The starting design is a nanobody set against a DUF2934 family protein from Xanthomonadaceae, possibly a single domain of it.

Target: MDPAERQRRTRELARQIWETEGRPDGQELRHWGMAERLVEAEIAARALEQPANEGTAGEEDDRADA

Starting nanobody: QVQLVESGGGLVQPGGSLRLSCAASGSISSMFMLGWYRQAPGEQRESVASMLIAGVLDYADSVKGRFTISRDNAKNTVALQMNSLKPEDTAVYYCHAFTLLRGSYVHYWGQGTQVTVSS

Co-folded model of the target and the binder:
Amino acid sequence: MDPAERQRRTRELARQIWETEGRPDGQELRHWGMAERLVEAEIAARALEQPANEGTAGEEDDRADA
Amino acid sequence: QVQLVESGGGLVQPGGSLRLSCAASGSISSMFMLGWYRQAPGEQRESVASMLIAGVLDYADSVKGRFTISRDNAKNTVALQMNSLKPEDTAVYYCHAFTLLRGSYVHYWGQGTQVTVSS
């Protein structure tokens, strides 16, 4: 997973946790840390479900103007 | 669908102990996050203890060293051992489970169990 996608998913998970806790102030670093751990778990779960795509660039010749 | 039912709440003296249990009607072994939240009257709901799928634990600062979250996959339950209880631990405690299913976040909540710490 590229770094930009990892950051987007981490931000979304941190938002989910924040909303679950009632939108508290001042908890951003804690929520971000929890979200990072969940993104790592999500990546590991995906690798178990789709091992055939791991390390393969089947769409690597995707044209920019496709 | 998963249903969560809490038990083990009650009235206890300061310094006492309680063990909360959360029974699940469906498998919890693959949940991203399992945990306990609490809400006192007039307060926002706050995280107490969470167990992430990778085995990482998160505790609120106010309960560290006193509370322990655990899971029993054979019984399909999540427990919260609460030691050295204080009046500020008084709240309704909710069991929570969280997972990602095909791109959608799914949350499950119990009905809550009251914990009261008073002399």

Numbering runs sequentially along each chain, without an antibody scheme. All complexes here are modelled, so both structures and binding outcomes are predictions rather than measurements.

The nanobody meets the target's helices with all three CDR loops and part of its framework. In CDR1 and CDR2, Met33 and Leu52 cover target Met34, Arg37 and Leu38, while Asp58 forms a salt bridge with target Arg30. In CDR3, Phe98 and Tyr105 lie against target Leu13, and framework Tyr37 and Trp109 rest on target Thr20. Every swap is made in the nanobody, and each design is compared with the best so far, called the parent.

What follows from Phe32 to Leu in CDR1, with Ile53 to Lys in CDR2?

Prediction: The design is predicted to bind better and becomes the parent. Phe32 lay against target Glu42, whereas Leu32 grazes target Leu38, plausibly a better partner for a hydrophobic side chain. Lys53 touches target Ala41 more lightly than Ile53 did. Nanobody Met33 and Phe98 also gain packing on target Ile17. Neither swap can be credited alone.

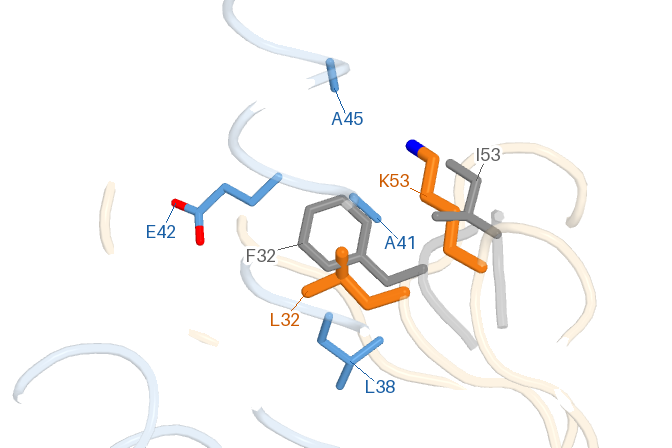
Phe32 to Leu and Ile53 to Lys near target Leu38, Ala41 and Glu42, with old side chains gray, new ones orange and target residues blue. The close-ups each come from a single predicted structure, whose polar contacts are dashed; the description keeps to bonds found in a majority of the models.

How does Leu52 to Lys fare alongside Tyr105 to Thr and His107 to Thr in CDR3?

Prediction: The modelled interaction gets far weaker, with no reliable pose, so the parent stays. Leu52 covered target Met34, Arg37 and Leu38, Tyr105 covered target Glu12, Leu13 and Gln16, and His107 hydrogen-bonded to that glutamine. The short threonines may fail to reach, and lysine brings positive charge near an arginine.

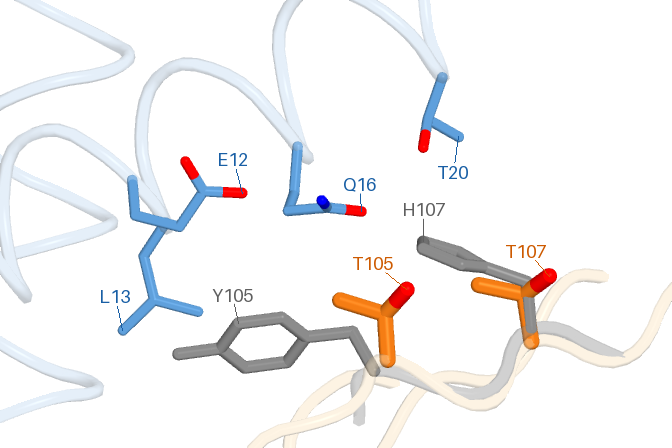
Tyr105 to Thr and His107 to Thr, laid onto the parent's pose by target Glu12, Leu13, Gln16 and Thr20.

What about Lys53 to Ile, together with Phe98 to Leu and Ser104 to Arg in CDR3?

Prediction: These swaps are predicted to be very damaging, leaving the placement uncertain. Lys53 only brushed the target and Ser104 had no lasting contact. Suspicion therefore falls on losing the Phe98 ring, which lay on hydrophobic target Leu13 and Ile17.

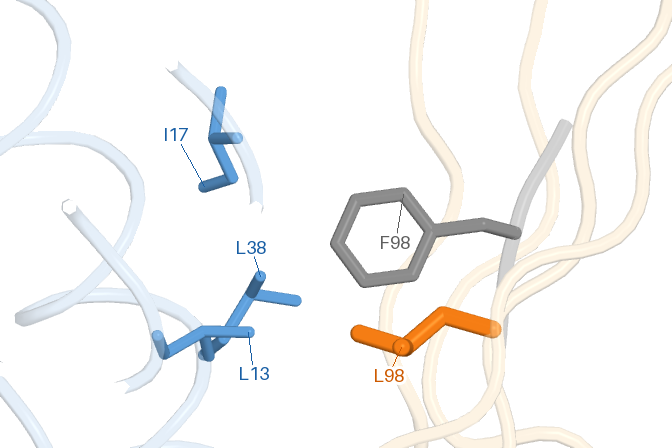
Phe98 to Leu near target Leu13, Ile17 and Leu38.

What happens with Lys53 to His and Tyr105 to Ser?

Prediction: This pair is predicted to bind much worse, and no dependable pose emerges. Serine probably cannot replace tyrosine's broad cover of target Glu12, Leu13 and Gln16, though the swap at the lightly touching position 53 may contribute.

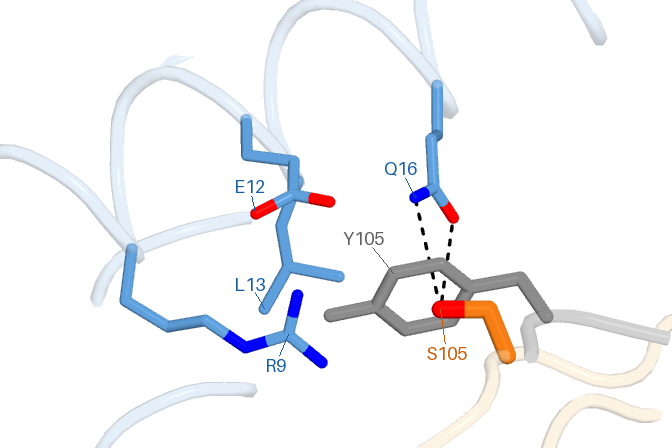
Tyr105 to Ser beside target Arg9, Glu12, Leu13 and Gln16.

How do Ser50 to Asp in CDR2 and Phe98 to Leu work together?

Prediction: They are predicted to be very harmful, and the complex is left unresolved. Ser50 skimmed target Met34, where a charged carboxylate could be costly to bury. Leucine at 98 again offers less surface to target Leu13 and Ile17.

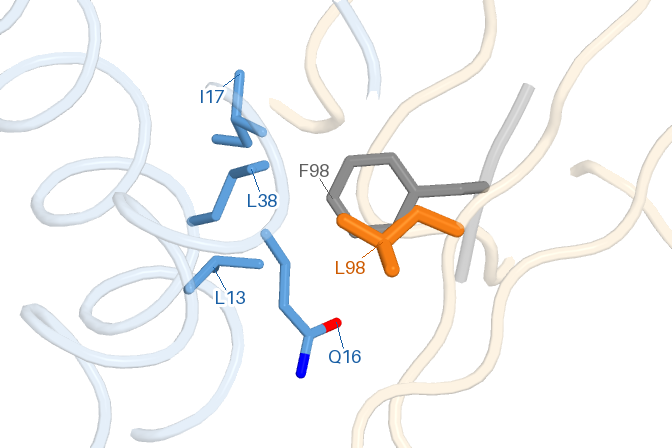
Phe98 to Leu among target Leu13, Gln16, Ile17 and Leu38.

What is the effect of Asp58 to Met, Phe98 to Asn and Leu100 to Ile?

Prediction: The modelled interaction weakens sharply, with no trustworthy arrangement. Methionine cannot keep the salt bridge to target Arg30, and asparagine puts a polar amide where a ring met hydrophobic residues. Either seems a likelier cause than the swap at CDR3 Leu100, which had no stable contact in the parent.

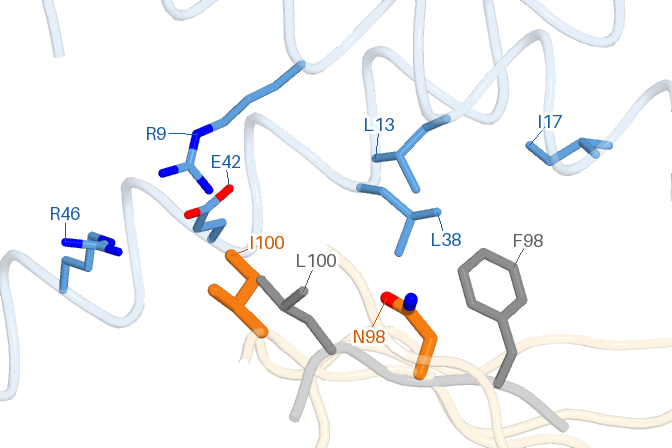
Phe98 to Asn and Leu100 to Ile near target Leu13, Ile17, Leu38 and Glu42.

What does Val56 to Ala in CDR2 do alone?

Prediction: It is predicted to be helpful, and this design becomes the parent. Both side chains rest against target Arg37. A methyl group may fit beside the arginine with less crowding, though the contacts themselves show no difference.

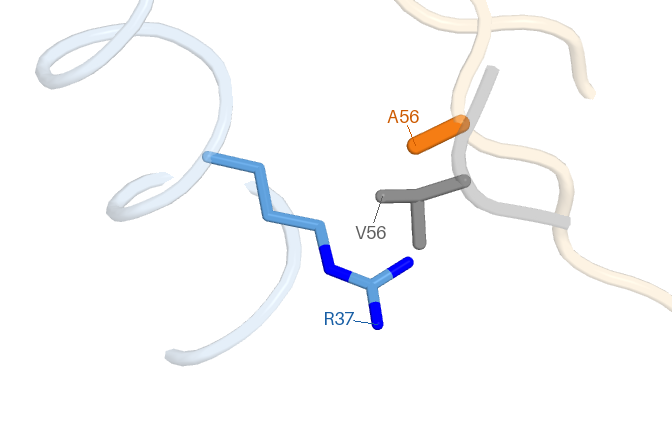
Val56 to Ala beside target Arg37.

Where do Leu52 to Gly and Tyr105 to Phe lead?

Prediction: The design is predicted to bind far worse and finds no convincing pose. Glycine removes the side chain spanning target Met34, Arg37 and Leu38. Phenylalanine keeps the ring at 105 but drops the hydroxyl, a milder change whose own cost cannot be separated.

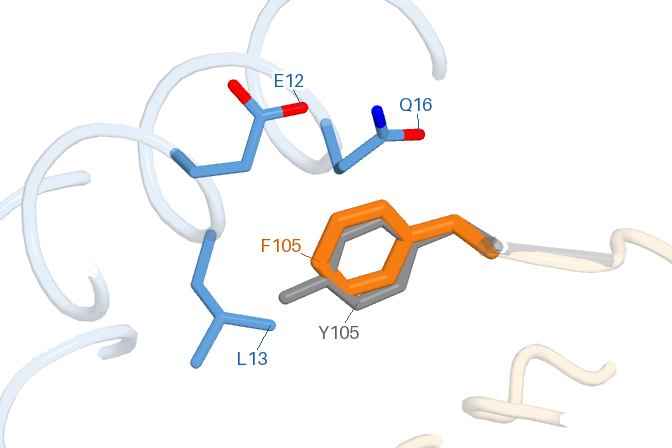
Tyr105 to Phe, laid onto the parent's pose by target Glu12, Leu13 and Gln16.

What comes of Leu32 to Ile with Leu57 to Tyr in CDR2?

Prediction: The combination is predicted to be highly damaging, with the docking left in doubt. Leu32 sat against target Leu38, and isoleucine's earlier branch may fit there poorly. Leu57 had no regular contact, so the contacts do little to explain a loss this large.

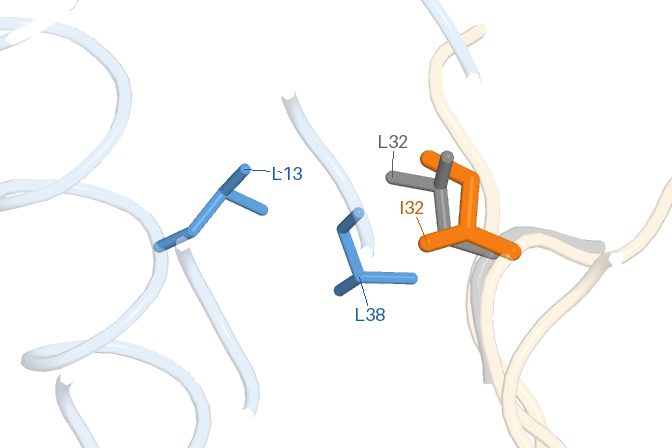
Leu32 to Ile, laid onto the parent's pose near target Leu13 and Leu38.

How does CDR2 respond to Leu52 to Phe and Ala54 to Tyr?

Prediction: The modelled interaction becomes much weaker, and no pose is credible. Leu52 already met target Met34, Arg37 and Leu38, while Ala54 just reached target Ala41. There may be too little room for one or both rings.

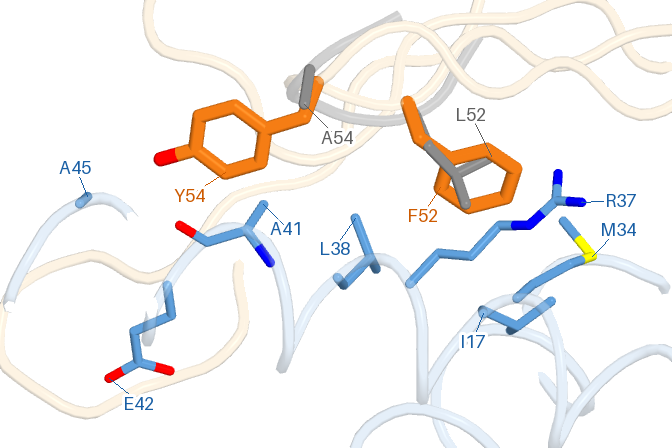
Leu52 to Phe and Ala54 to Tyr, laid onto the parent's pose by target Met34, Arg37, Leu38 and Ala41.

What results from Met33 to Ile, Ala54 to Gly and Thr99 to Val in CDR3?

Prediction: The trio is predicted to be advantageous and makes the new parent. Position 33 keeps target Ile17 and trades target Met34 for Leu38, a hydrophobic setting that should suit isoleucine. Gly54 still grazes target Ala41, and position 99 stays off the interface. Nanobody His107 gains a hydrogen bond and packing with target Thr20, while Asp58 loses packing on target Arg30 and Phe98 on target Ile17. No single swap is isolated.

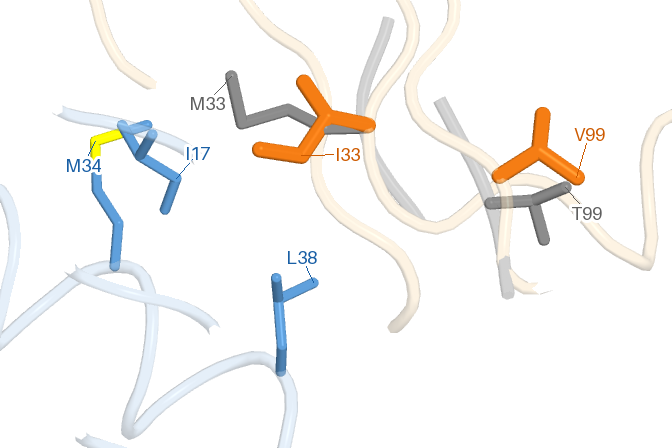
Met33 to Ile and Thr99 to Val, with target Ile17, Met34 and Leu38.

What does Asp58 to Tyr do by itself?

Prediction: It is predicted to bind worse, so the parent stands. Tyrosine keeps contact with target Met34 and hydrogen-bonds to the backbone of target Gly33, but the salt bridge to target Arg30 disappears. The charge pair appears to be worth more than its replacement.

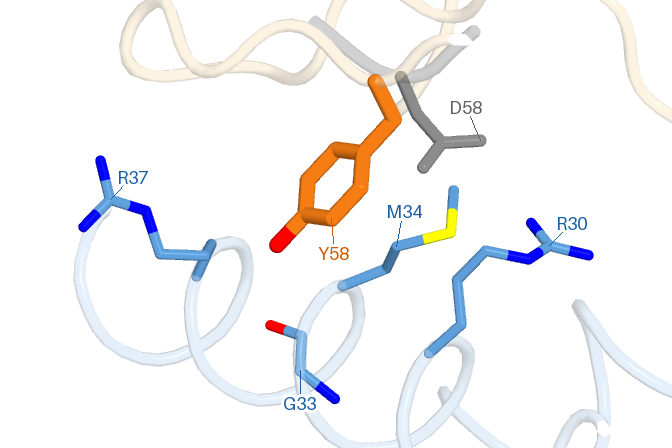
Asp58 to Tyr near target Arg30, Gly33, Met34 and Arg37.

What if Leu52 to Lys is paired with Lys53 to Ser?

Prediction: The pair is predicted to be severely harmful, with no settled pose. Lys53 only skirted target Arg37, Leu38 and Ala41. The likelier cost is at 52, where a charge replaces leucine's hydrophobic fit on target Met34 and Leu38.

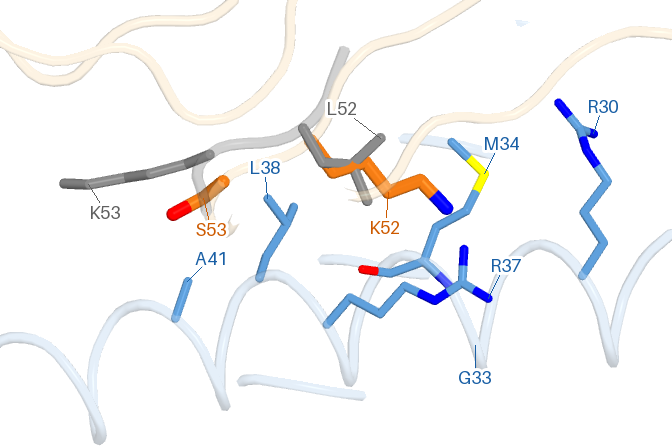
Leu52 to Lys and Lys53 to Ser, laid onto the parent's pose by target Met34, Arg37, Leu38 and Ala41.

How does Ser104 to Arg fare with His107 to Asn?

Prediction: The modelled interaction gets stronger, and this design takes over as parent. Asn107 keeps the hydrogen bond and packing with target Thr20, whose hydroxyl suits an amide, but gives up the bond to target Gln16. Position 104 has no persistent contact before or after. The pose shifts, and the contacts alone do not explain the gain.

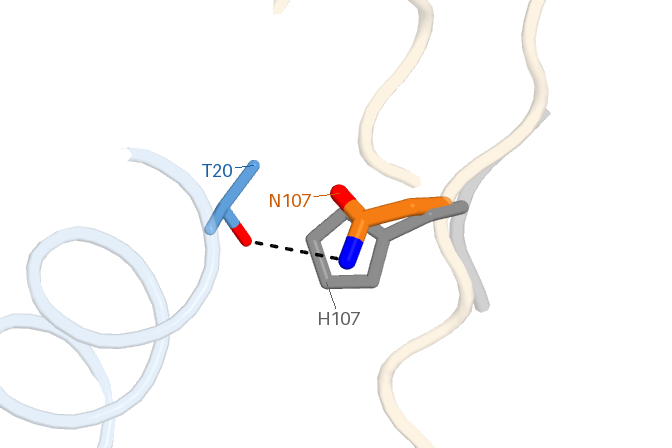
His107 to Asn at target Thr20, with the old nanobody laid onto the new pose.

What about Leu100 to Val, Arg102 to Tyr and Arg104 to Lys, all in CDR3?

Prediction: They are predicted to be tolerated, with no clear gain, so the parent is kept. The pose moves, and Tyr102 loses the contact arginine made with Asp62 in a target loop. Positions 100 and 104 remain free of steady contacts, which may explain their latitude.

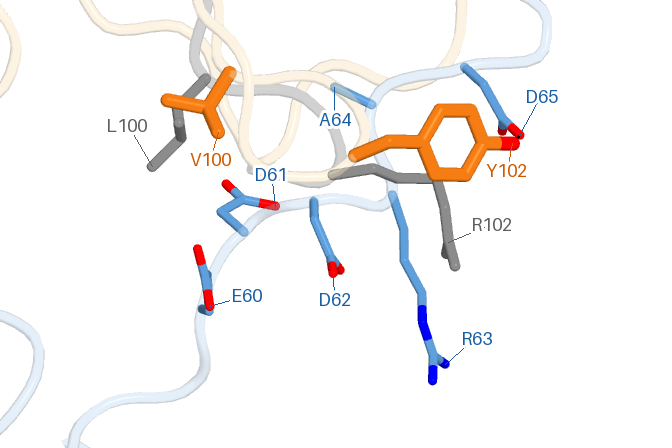
Arg102 to Tyr and Leu100 to Val near the target stretch from Glu60 to Asp65.

What is the result of Leu52 to Val with Leu100 to Ala?

Prediction: This design is predicted to bind worse and is set aside. In a shifted pose, Val52 holds target Met34 and Leu38 but loses Arg37, suggesting that it is too short. Position 100 has no consistent contact either way.

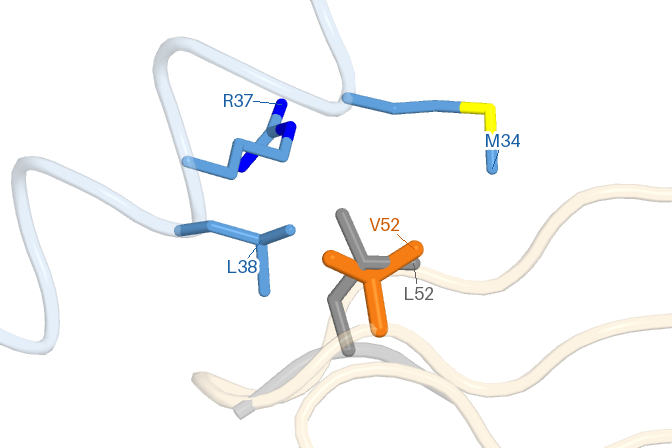
Leu52 to Val against target Met34, Arg37 and Leu38.

What does Leu101 to Arg in CDR3 change?

Prediction: The swap is predicted to be harmless but brings no advantage, and the parent remains. Leucine lay on target Asp62, whereas arginine only brushes target Asp65. This acidic stretch may be too mobile to reward an added positive charge.

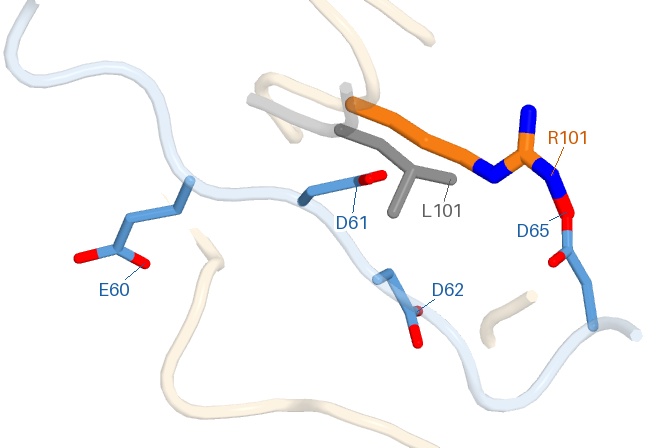
Leu101 to Arg near target Glu60, Asp61, Asp62 and Asp65.

The best design overall carries Phe32 to Leu, Met33 to Ile, Ile53 to Lys, Ala54 to Gly, Val56 to Ala, Thr99 to Val, Ser104 to Arg and His107 to Asn. It is predicted to bind far better than the start, with a confidently modelled interface.

Final nanobody: QVQLVESGGGLVQPGGSLRLSCAASGSISSMLILGWYRQAPGEQRESVASMLKGGALDYADSVKGRFTISRDNAKNTVALQMNSLKPEDTAVYYCHAFVLLRGRYVNYWGQGTQVTVSS

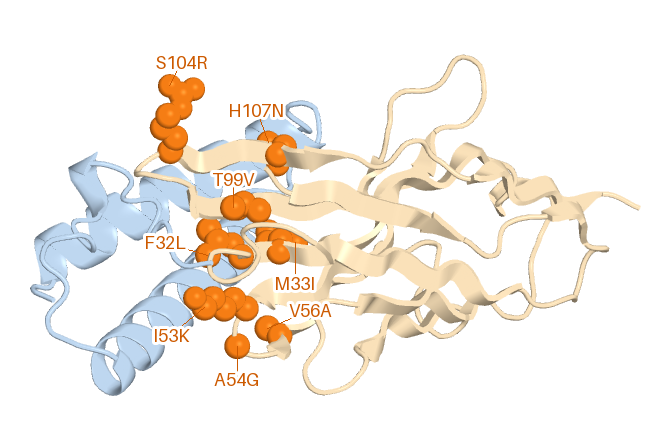
The final complex, with the target pale blue, the nanobody pale orange and side chains that differ from the start as orange spheres.

The predictions favor medium-sized aliphatic side chains over target Ile17, Met34 and Leu38, supplied by nanobody Leu32, Ile33 and Leu52. They favor the aromatic Phe98 and Tyr105 over target Leu13 and Gln16. Every design replacing Leu52, Phe98 or Tyr105 fares worse, although always with other swaps present.

Single swaps give the clearest preferences: an acid at nanobody position 58 to pair with target Arg30, despite nearby target Glu21, and a small side chain at 56 beside target Arg37. At target Thr20, the models favor a hydrogen-bonding partner such as Asn107, with framework Tyr37 and Trp109 packed alongside. Nanobody positions 100 to 102 and 104 appear more forgiving. The predictions argue against charge, extra bulk or shortening at 52, removing the rings at 98 and 105, and giving up the salt bridge at 58.